# Reading a minibinder's interface with a DUF192 protein

The binder covers a surface where an arginine-rich helix meets loops bearing aromatic and polar side chains. This surface belongs to the target, a DUF192 domain-containing protein from Marinobacter sp.

Target sequence: MLRRQVAATLLTILVASSAWARDTMQLCVAAAEPQPGVAHTLTVEIARTPEERRRGLMDRESLAAQQGMLFVFANDRPANSGFWMYRTLIPLDIAYLNAAGTIVAIRNMTPCPAGSSNCPTYEPGTKYRYALEVNGGYFAARGIAAGGSVWGSGQAGCASPPDPAAKRLLSEQQAP

Starting minibinder, 80 residues: MTEEELIDELDYELYFFFQAPADGMGDDYTEEEKISMAKFYLSKLSEEVRLKVKKKFYSQNKDFFEKNNFTFEDLKKKFQ

Predicted structure:
Amino acid sequence: MLRRQVAATLLTILVASSAWARDTMQLCVAAAEPQPGVAHTLTVEIARTPEERRRGLMDRESLAAQQGMLFVFANDRPANSGFWMYRTLIPLDIAYLNAAGTIVAIRNMTPCPAGSSNCPTYEPGTKYRYALEVNGGYFAARGIAAGGSVWGSGQAGCASPPDPAAKRLLSEQQAP
Amino acid sequence: MTEEELIDELDYELYFFFQAPADGMGDDYTEEEKISMAKFYLSKLSEEVRLKVKKKFYSQNKDFFEKNNFTFEDLKKKFQ
Repeated sequence: MLRRQVAATLLTILVASSAWARDTMQLCVAAAEPQPGVAHTLTVEIARTPEERRRGLMDRESLAAQQGMLFVFANDRPANSGFWMYRTLIPLDIAYLNAAGTIVAIRNMTPCPAGSSNCPTYEPGTKYRYALEVNGGYFAARGIAAGGSVWGSGQAGCASPPDPAAKRLLSEQQAP
Repeated sequence: MTEEELIDELDYELYFFFQAPADGMGDDYTEEEKISMAKFYLSKLSEEVRLKVKKKFYSQNKDFFEKNNFTFEDLKKKFQ
């Protein structure tokens, strides 16, 4: 239907200038090594729609040390479905996560100012369901690498380990 | 939006059309949708400013466009 294209354009503009409250959640992040399992708390904005995902953290001049953005996809993304840093003003690290919230790849990403002809793409090299962006150096400072875990904090915060039977970081109702 | 803000958004939409990662966020949109997003901002700008933005964008990406045999006239036609 031709009307879908017009509506998508109008919605994109409204989202870009929106006063809507940002969706956030608290996550726990931990290295693969269970002893000494230290979980770190993050408060993340959630990017669910195509418009939210392509905006990402563009034009941000800073990101607080315990803040990030969780990118949520309806389906697994292929291994070559990378991220770029166009109009991203601060260094970021990205963790690519499978559906269960396991870190399958980490990339260190550098700013790419507007007007650049060559913003690199940072590909995970494996399938993923989510991407988590944080300040550059976040994962290395905490000894977190591929094989690490990300999960939603419960009522007890990050003191409780993730449920080993959990198959998804987000429930079906939380996914786009 | 100010004229400067409209120019920044148009520049972003042009970069998104030509350079957003394949199989990444670029694949969330059809080619027609990407063109429509850029044309929204074009419609808010004078013809003089539209041309200026397109000239600057072409020159900043000249190697890409020349490698692909894509001329400045092609850019103007696609985003008129």

Every structure and binding effect described here comes from computation, not measurement. Each trial alters the running best, initially the starting design, and is compared with it.

## Trial 1: M25I

Q: What happens when M25I puts a branched side chain in the binder's loop?

A: The swap is predicted to be deleterious and is dropped. Met25 nestles against the target's Arg53, Arg54, Phe71 and Phe83. Isoleucine keeps only Arg54 of these and picks up Trp84, probably lacking the reach to meet the phenylalanines.

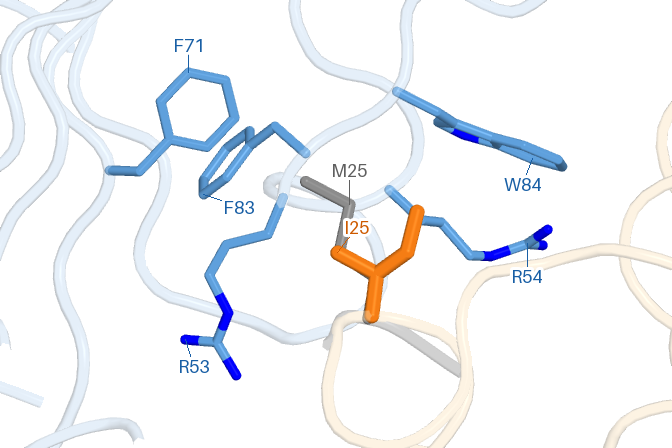
M25I, with the old side chain gray, the new one orange, and target Arg53, Arg54, Phe71, Phe83 and Trp84 blue. The close-ups each come from a single predicted structure, whose polar contacts are dashed; a bond that most other predictions lack is treated as absent in the text.

## Trial 2: Y12F

Q: How does Y12F, which removes a hydroxyl from the binder's first helix, fare?

A: It is a predicted gain and becomes the running best. Tyrosine's hydrogen bonds to target Arg54 disappear, but the ring still rests against Arg54, Met58 and Tyr86, and now Arg55 too. Packing seems to matter more here than the hydroxyl.

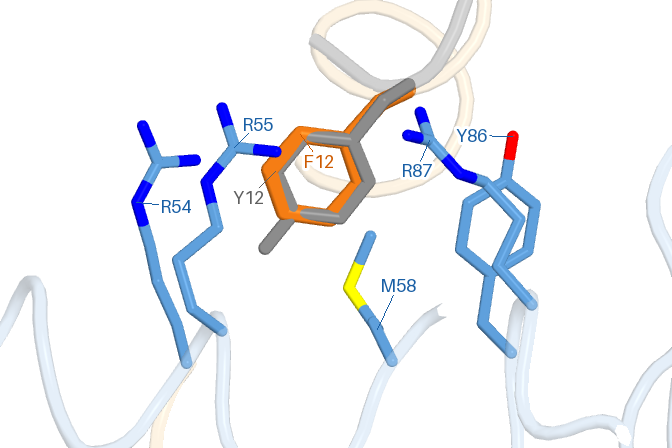
Y12F among target Arg54, Arg55, Met58, Tyr86 and Arg87.

## Trial 3: Y15I

Q: One helical turn along, what does Y15I do?

A: The design is predicted to bind more tightly, so the swap is kept. Like tyrosine, isoleucine lies against target Trp84 and Tyr86. Hydrogen bonds from binder Tyr15 to the target's Ser116 backbone and from binder Asp11 to target Tyr86 are lost, so the contacts do not explain the gain.

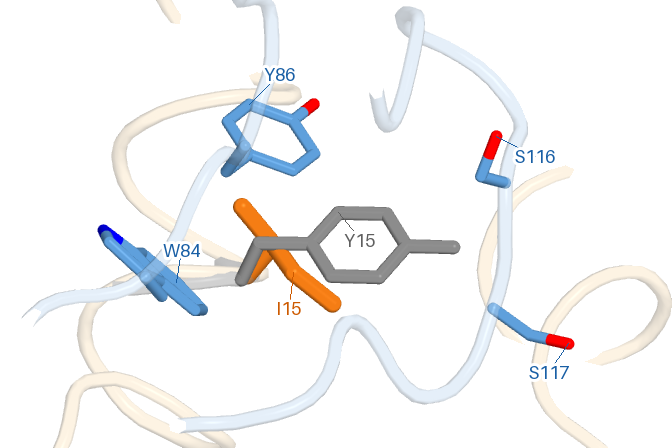
Y15I beside target Trp84, Tyr86, Ser116 and Ser117.

## Trial 4: E9Q

Q: What if E9Q removes a charge from the same helix?

A: This is predicted to destabilize the complex, and Glu9 stays. Glutamate forms salt bridges with target Arg55 and Arg87, whereas the similarly sized glutamine holds no lasting contact. The charge is probably what counts.

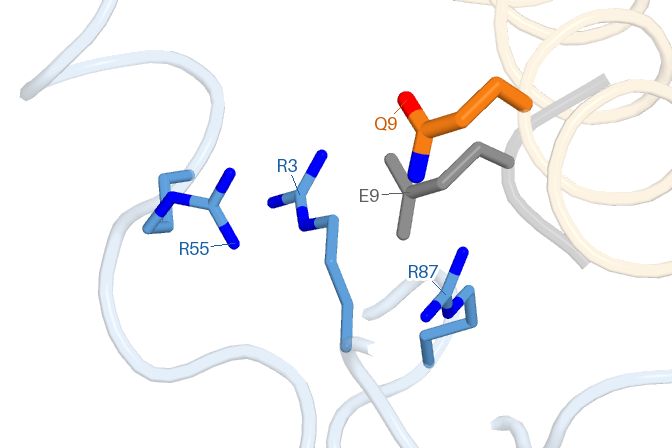
E9Q with target Arg3, Arg55 and Arg87.

## Trial 5: G24E

Q: How does the binder's loop respond to G24E?

A: The variant is less likely to bind, by the model, and is set aside. Both residues hydrogen-bond through their backbone to target Arg77, so the contacts offer no explanation. Glycine may permit a loop shape that glutamate strains.

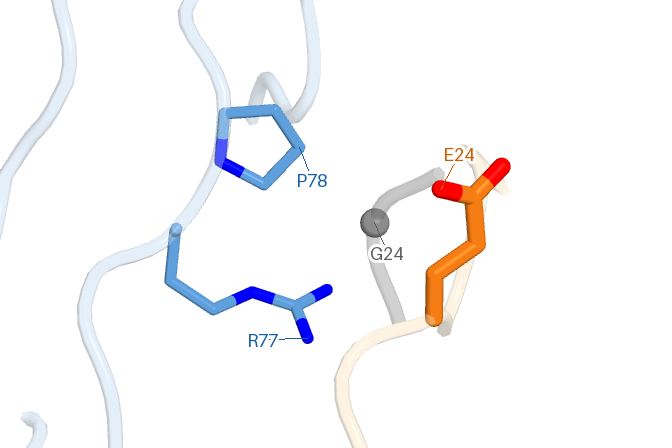
G24E near target Arg77 and Pro78, with the old binder overlaid on the new pose.

## Trial 6: D28G

Q: What follows when D28G removes a side chain later in the loop?

A: A predicted loss follows, so Asp28 remains. Aspartate leans on target Pro50 and pairs with Arg53, while glycine only grazes Pro50. Nearby contacts also shift, with binder Met25 leaving target Arg53 and meeting Trp84. The salt bridge may help position the loop.

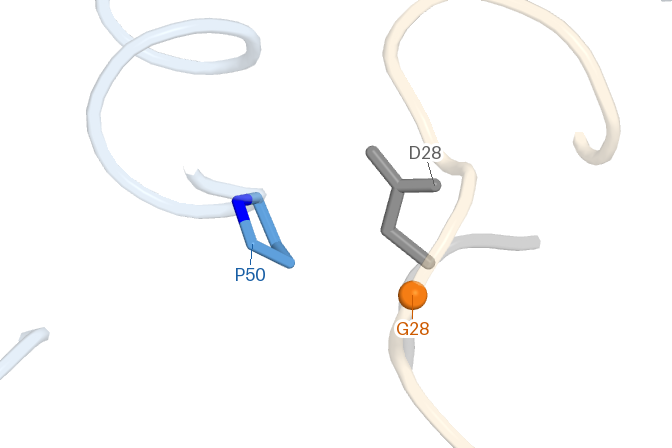
D28G beside target Pro50, with the old binder overlaid on the new pose.

## Trial 7: M37E

Q: What does M37E, an acidic swap in the binder's second helix, bring?

A: The design is predicted to bind more weakly and is discarded. Methionine lies along target Arg54, which glutamate hardly reaches, and binder Ile15 loses target Trp84. No salt bridge forms to replace the packing.

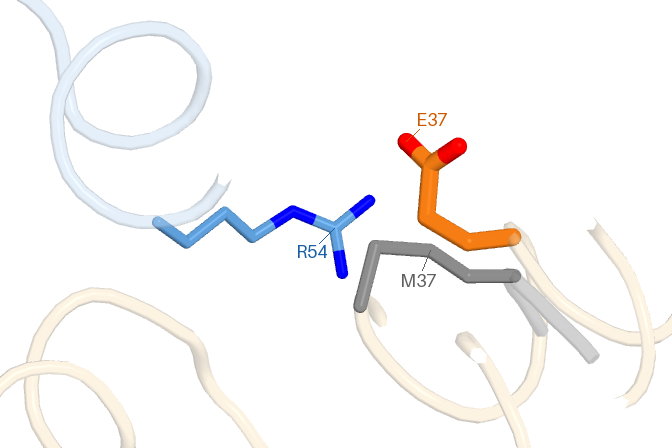
M37E next to target Arg54.

## Trial 8: M25E

Q: Back in the loop, how does M25E fare?

A: It is predicted to be deleterious, and Met25 stays. Glutamate gives up the contacts with target Arg53, Arg54, Phe71 and Phe83 and merely brushes Arg77. A carboxylate is probably costly to bury beside aromatic rings.

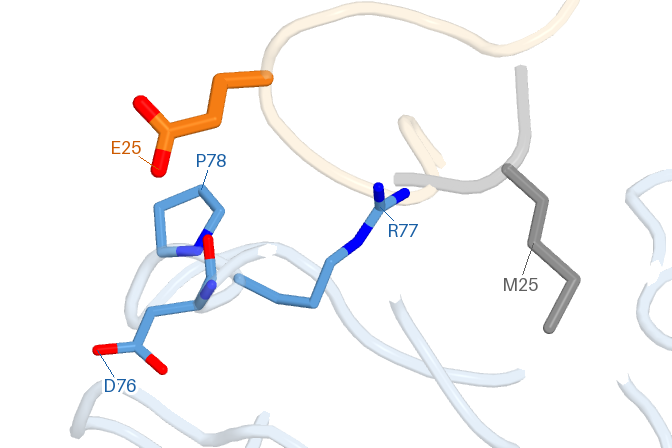
M25E near target Asp76, Arg77 and Pro78, with the old binder overlaid on the new pose.

## Trial 9: M37K

Q: What if M37K places a positive charge in the second helix?

A: The swap is predicted to be neutral, leaving the running best unchanged. Lysine preserves the packing against target Arg54 and adds a salt bridge to Glu51. Repulsion from Arg54 may cancel that benefit.

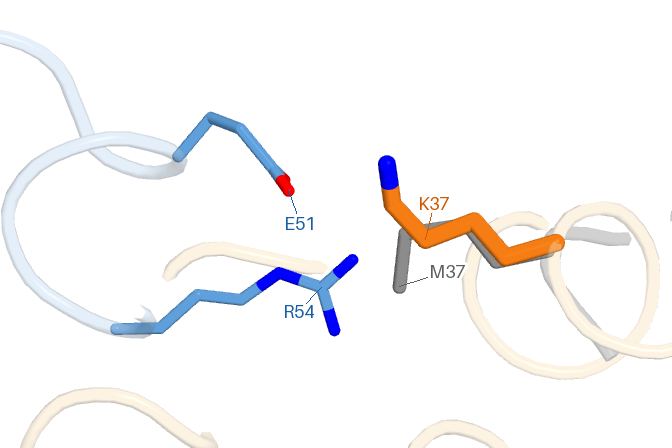
M37K with target Glu51 and Arg54.

## Trial 10: Y29G and M37N

Q: What comes of pairing Y29G in the loop with M37N in the second helix?

A: The result is a large predicted loss, and neither is kept. Tyr29 sits against target Pro50 and Arg54 and hydrogen-bonds to Glu51, all of which glycine forfeits. Binder Asn37 scarcely meets Arg54, and contacts rearrange elsewhere. Reduced packing on the target helix is a plausible cause, but the swaps' shares cannot be separated.

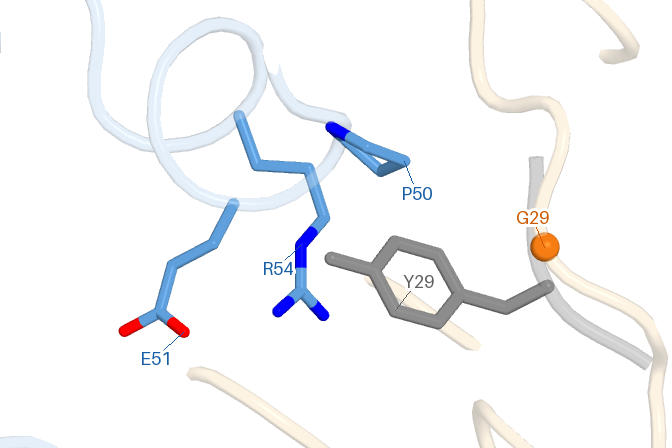
Y29G beside target Pro50, Glu51 and Arg54.

## Trial 11: P21V

Q: What happens when P21V replaces the loop's proline?

A: The variant is far less likely to bind, by the model, and is dropped. Pro21 rests on target Trp84 and Thr121. With valine, the binder cannot be placed reliably, so its contacts are unknown. Proline's ring may both fit this surface and shape the loop.

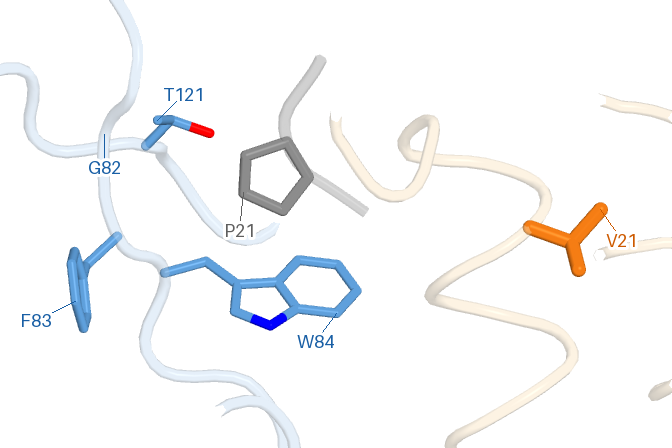
P21V overlaid on the earlier design's pose, with target Gly82, Phe83, Trp84 and Thr121.

## Trial 12: D11E and D23T

Q: How do D11E in the first helix and D23T in the loop fare together?

A: The pair is predicted to be beneficial, and both enter the running best. Binder position 11 only skims target Tyr86 either way. Asp23 already contacts target Asn80 and Ser81; threonine hydrogen-bonds to Asn80's backbone instead of its side chain, adds packing against Ser81, and bonds through its own backbone to Arg77. This suggests a snugger loop, though neither swap is tested alone.

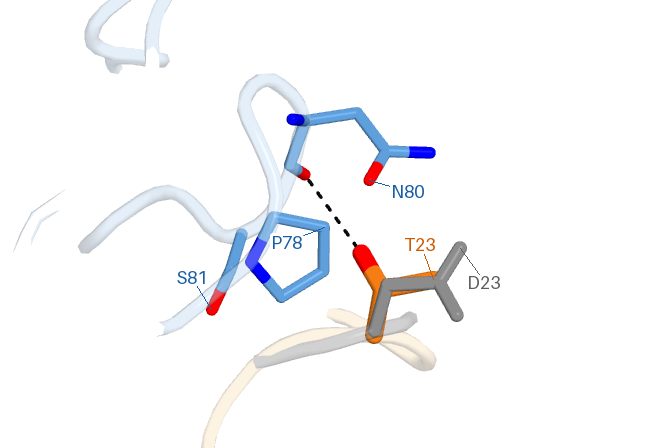
D23T with target Pro78, Asn80 and Ser81.

## Trial 13: K55E

Q: What does the charge reversal K55E do in the binder's third helix?

A: Predicted binding is about the same, and the swap is not adopted. Neither side chain makes lasting contact with the target, which probably explains the indifference.

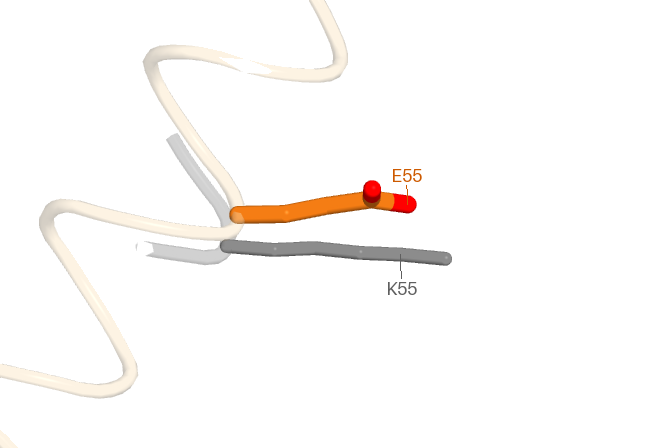
K55E, with no target residue near enough to draw.

## Trial 14: Y29P

Q: What if Y29P adds a proline to the loop?

A: It is predicted to destabilize the complex greatly, so Tyr29 stays. No reliable placement emerges for the variant. Proline presumably cannot reproduce tyrosine's contacts with target Pro50, Glu51 and Arg54, and may also distort the backbone.

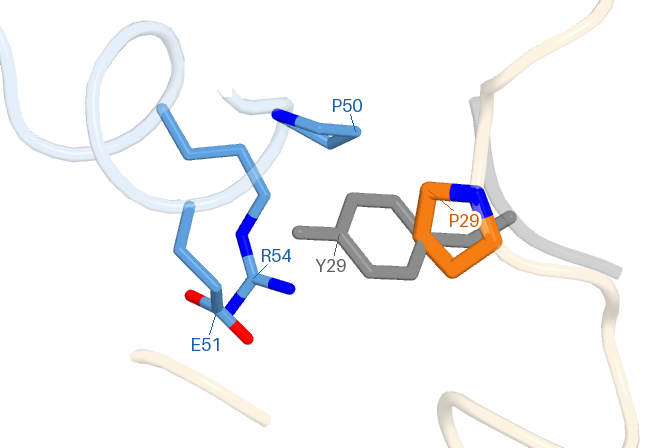
Y29P with target Pro50, Glu51 and Arg54.

## Trial 15: F16W and M37I

Q: How does F16W in the first helix combine with M37I in the second?

A: The design is predicted to bind much more weakly, and both swaps are dropped. Trp16 retains phenylalanine's contact with target Arg54 and adds Trp84, while Ile37 nearly loses Arg54. Binder Asp27 gains a salt bridge to target Arg77, but Glu9 loses its bridge to target Arg87 and Thr23 loosens from target Asn80 and Ser81. Either swap, or both, may unsettle the fit.

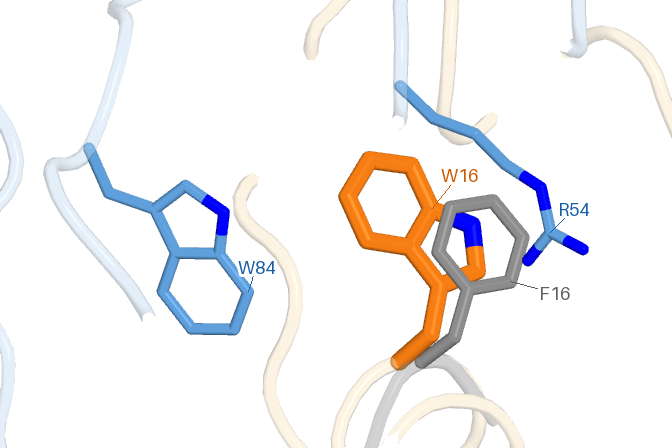
F16W near target Arg54 and Trp84, with the old binder overlaid on the new pose.

## The final design

The overall best comes from trial 12 and carries D11E, Y12F, Y15I and D23T. It shows a large predicted gain over the start, with a confidently modelled interface.

Final sequence: MTEEELIDELEFELIFFFQAPATGMGDDYTEEEKISMAKFYLSKLSEEVRLKVKKKFYSQNKDFFEKNNFTFEDLKKKFQ

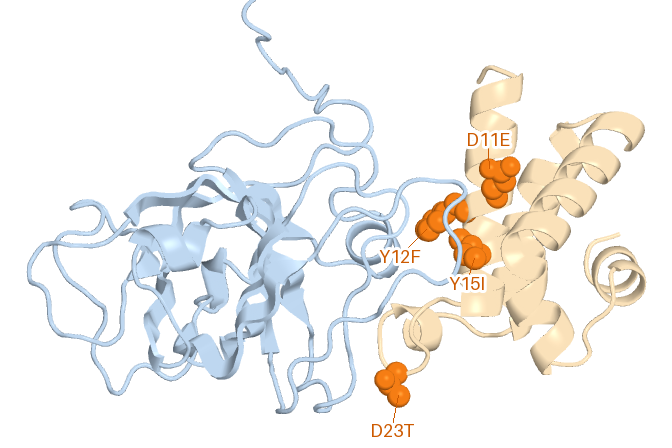
The final complex, with the target pale blue, the binder pale orange, and side chains that differ from the start as orange spheres.

## What this target wants

On the binder's first helix, the predictions favor an acid at position 9 facing target Arg55 and Arg87, and nonpolar Phe12 and Ile15 over tyrosines. Binder Glu13 and Phe16 also engage target Arg54, though neither is varied alone.

In the loop, they favor Pro21 against target Trp84, glycine at 24, a long hydrophobic Met25 reaching target Phe71 and Phe83, an acid at 28 for target Arg53, and aromatic Tyr29 against the target helix. Thr23 is favored together with Glu11. At position 37, a long, unbranched methionine or lysine maintains packing against target Arg54.

The predictions argue against replacing Pro21 or Tyr29, removing the charges at 9 and 28, or putting glutamate at 24, 25 or 37. This target's arginines appear to want nonpolar packing as well as well-placed acids.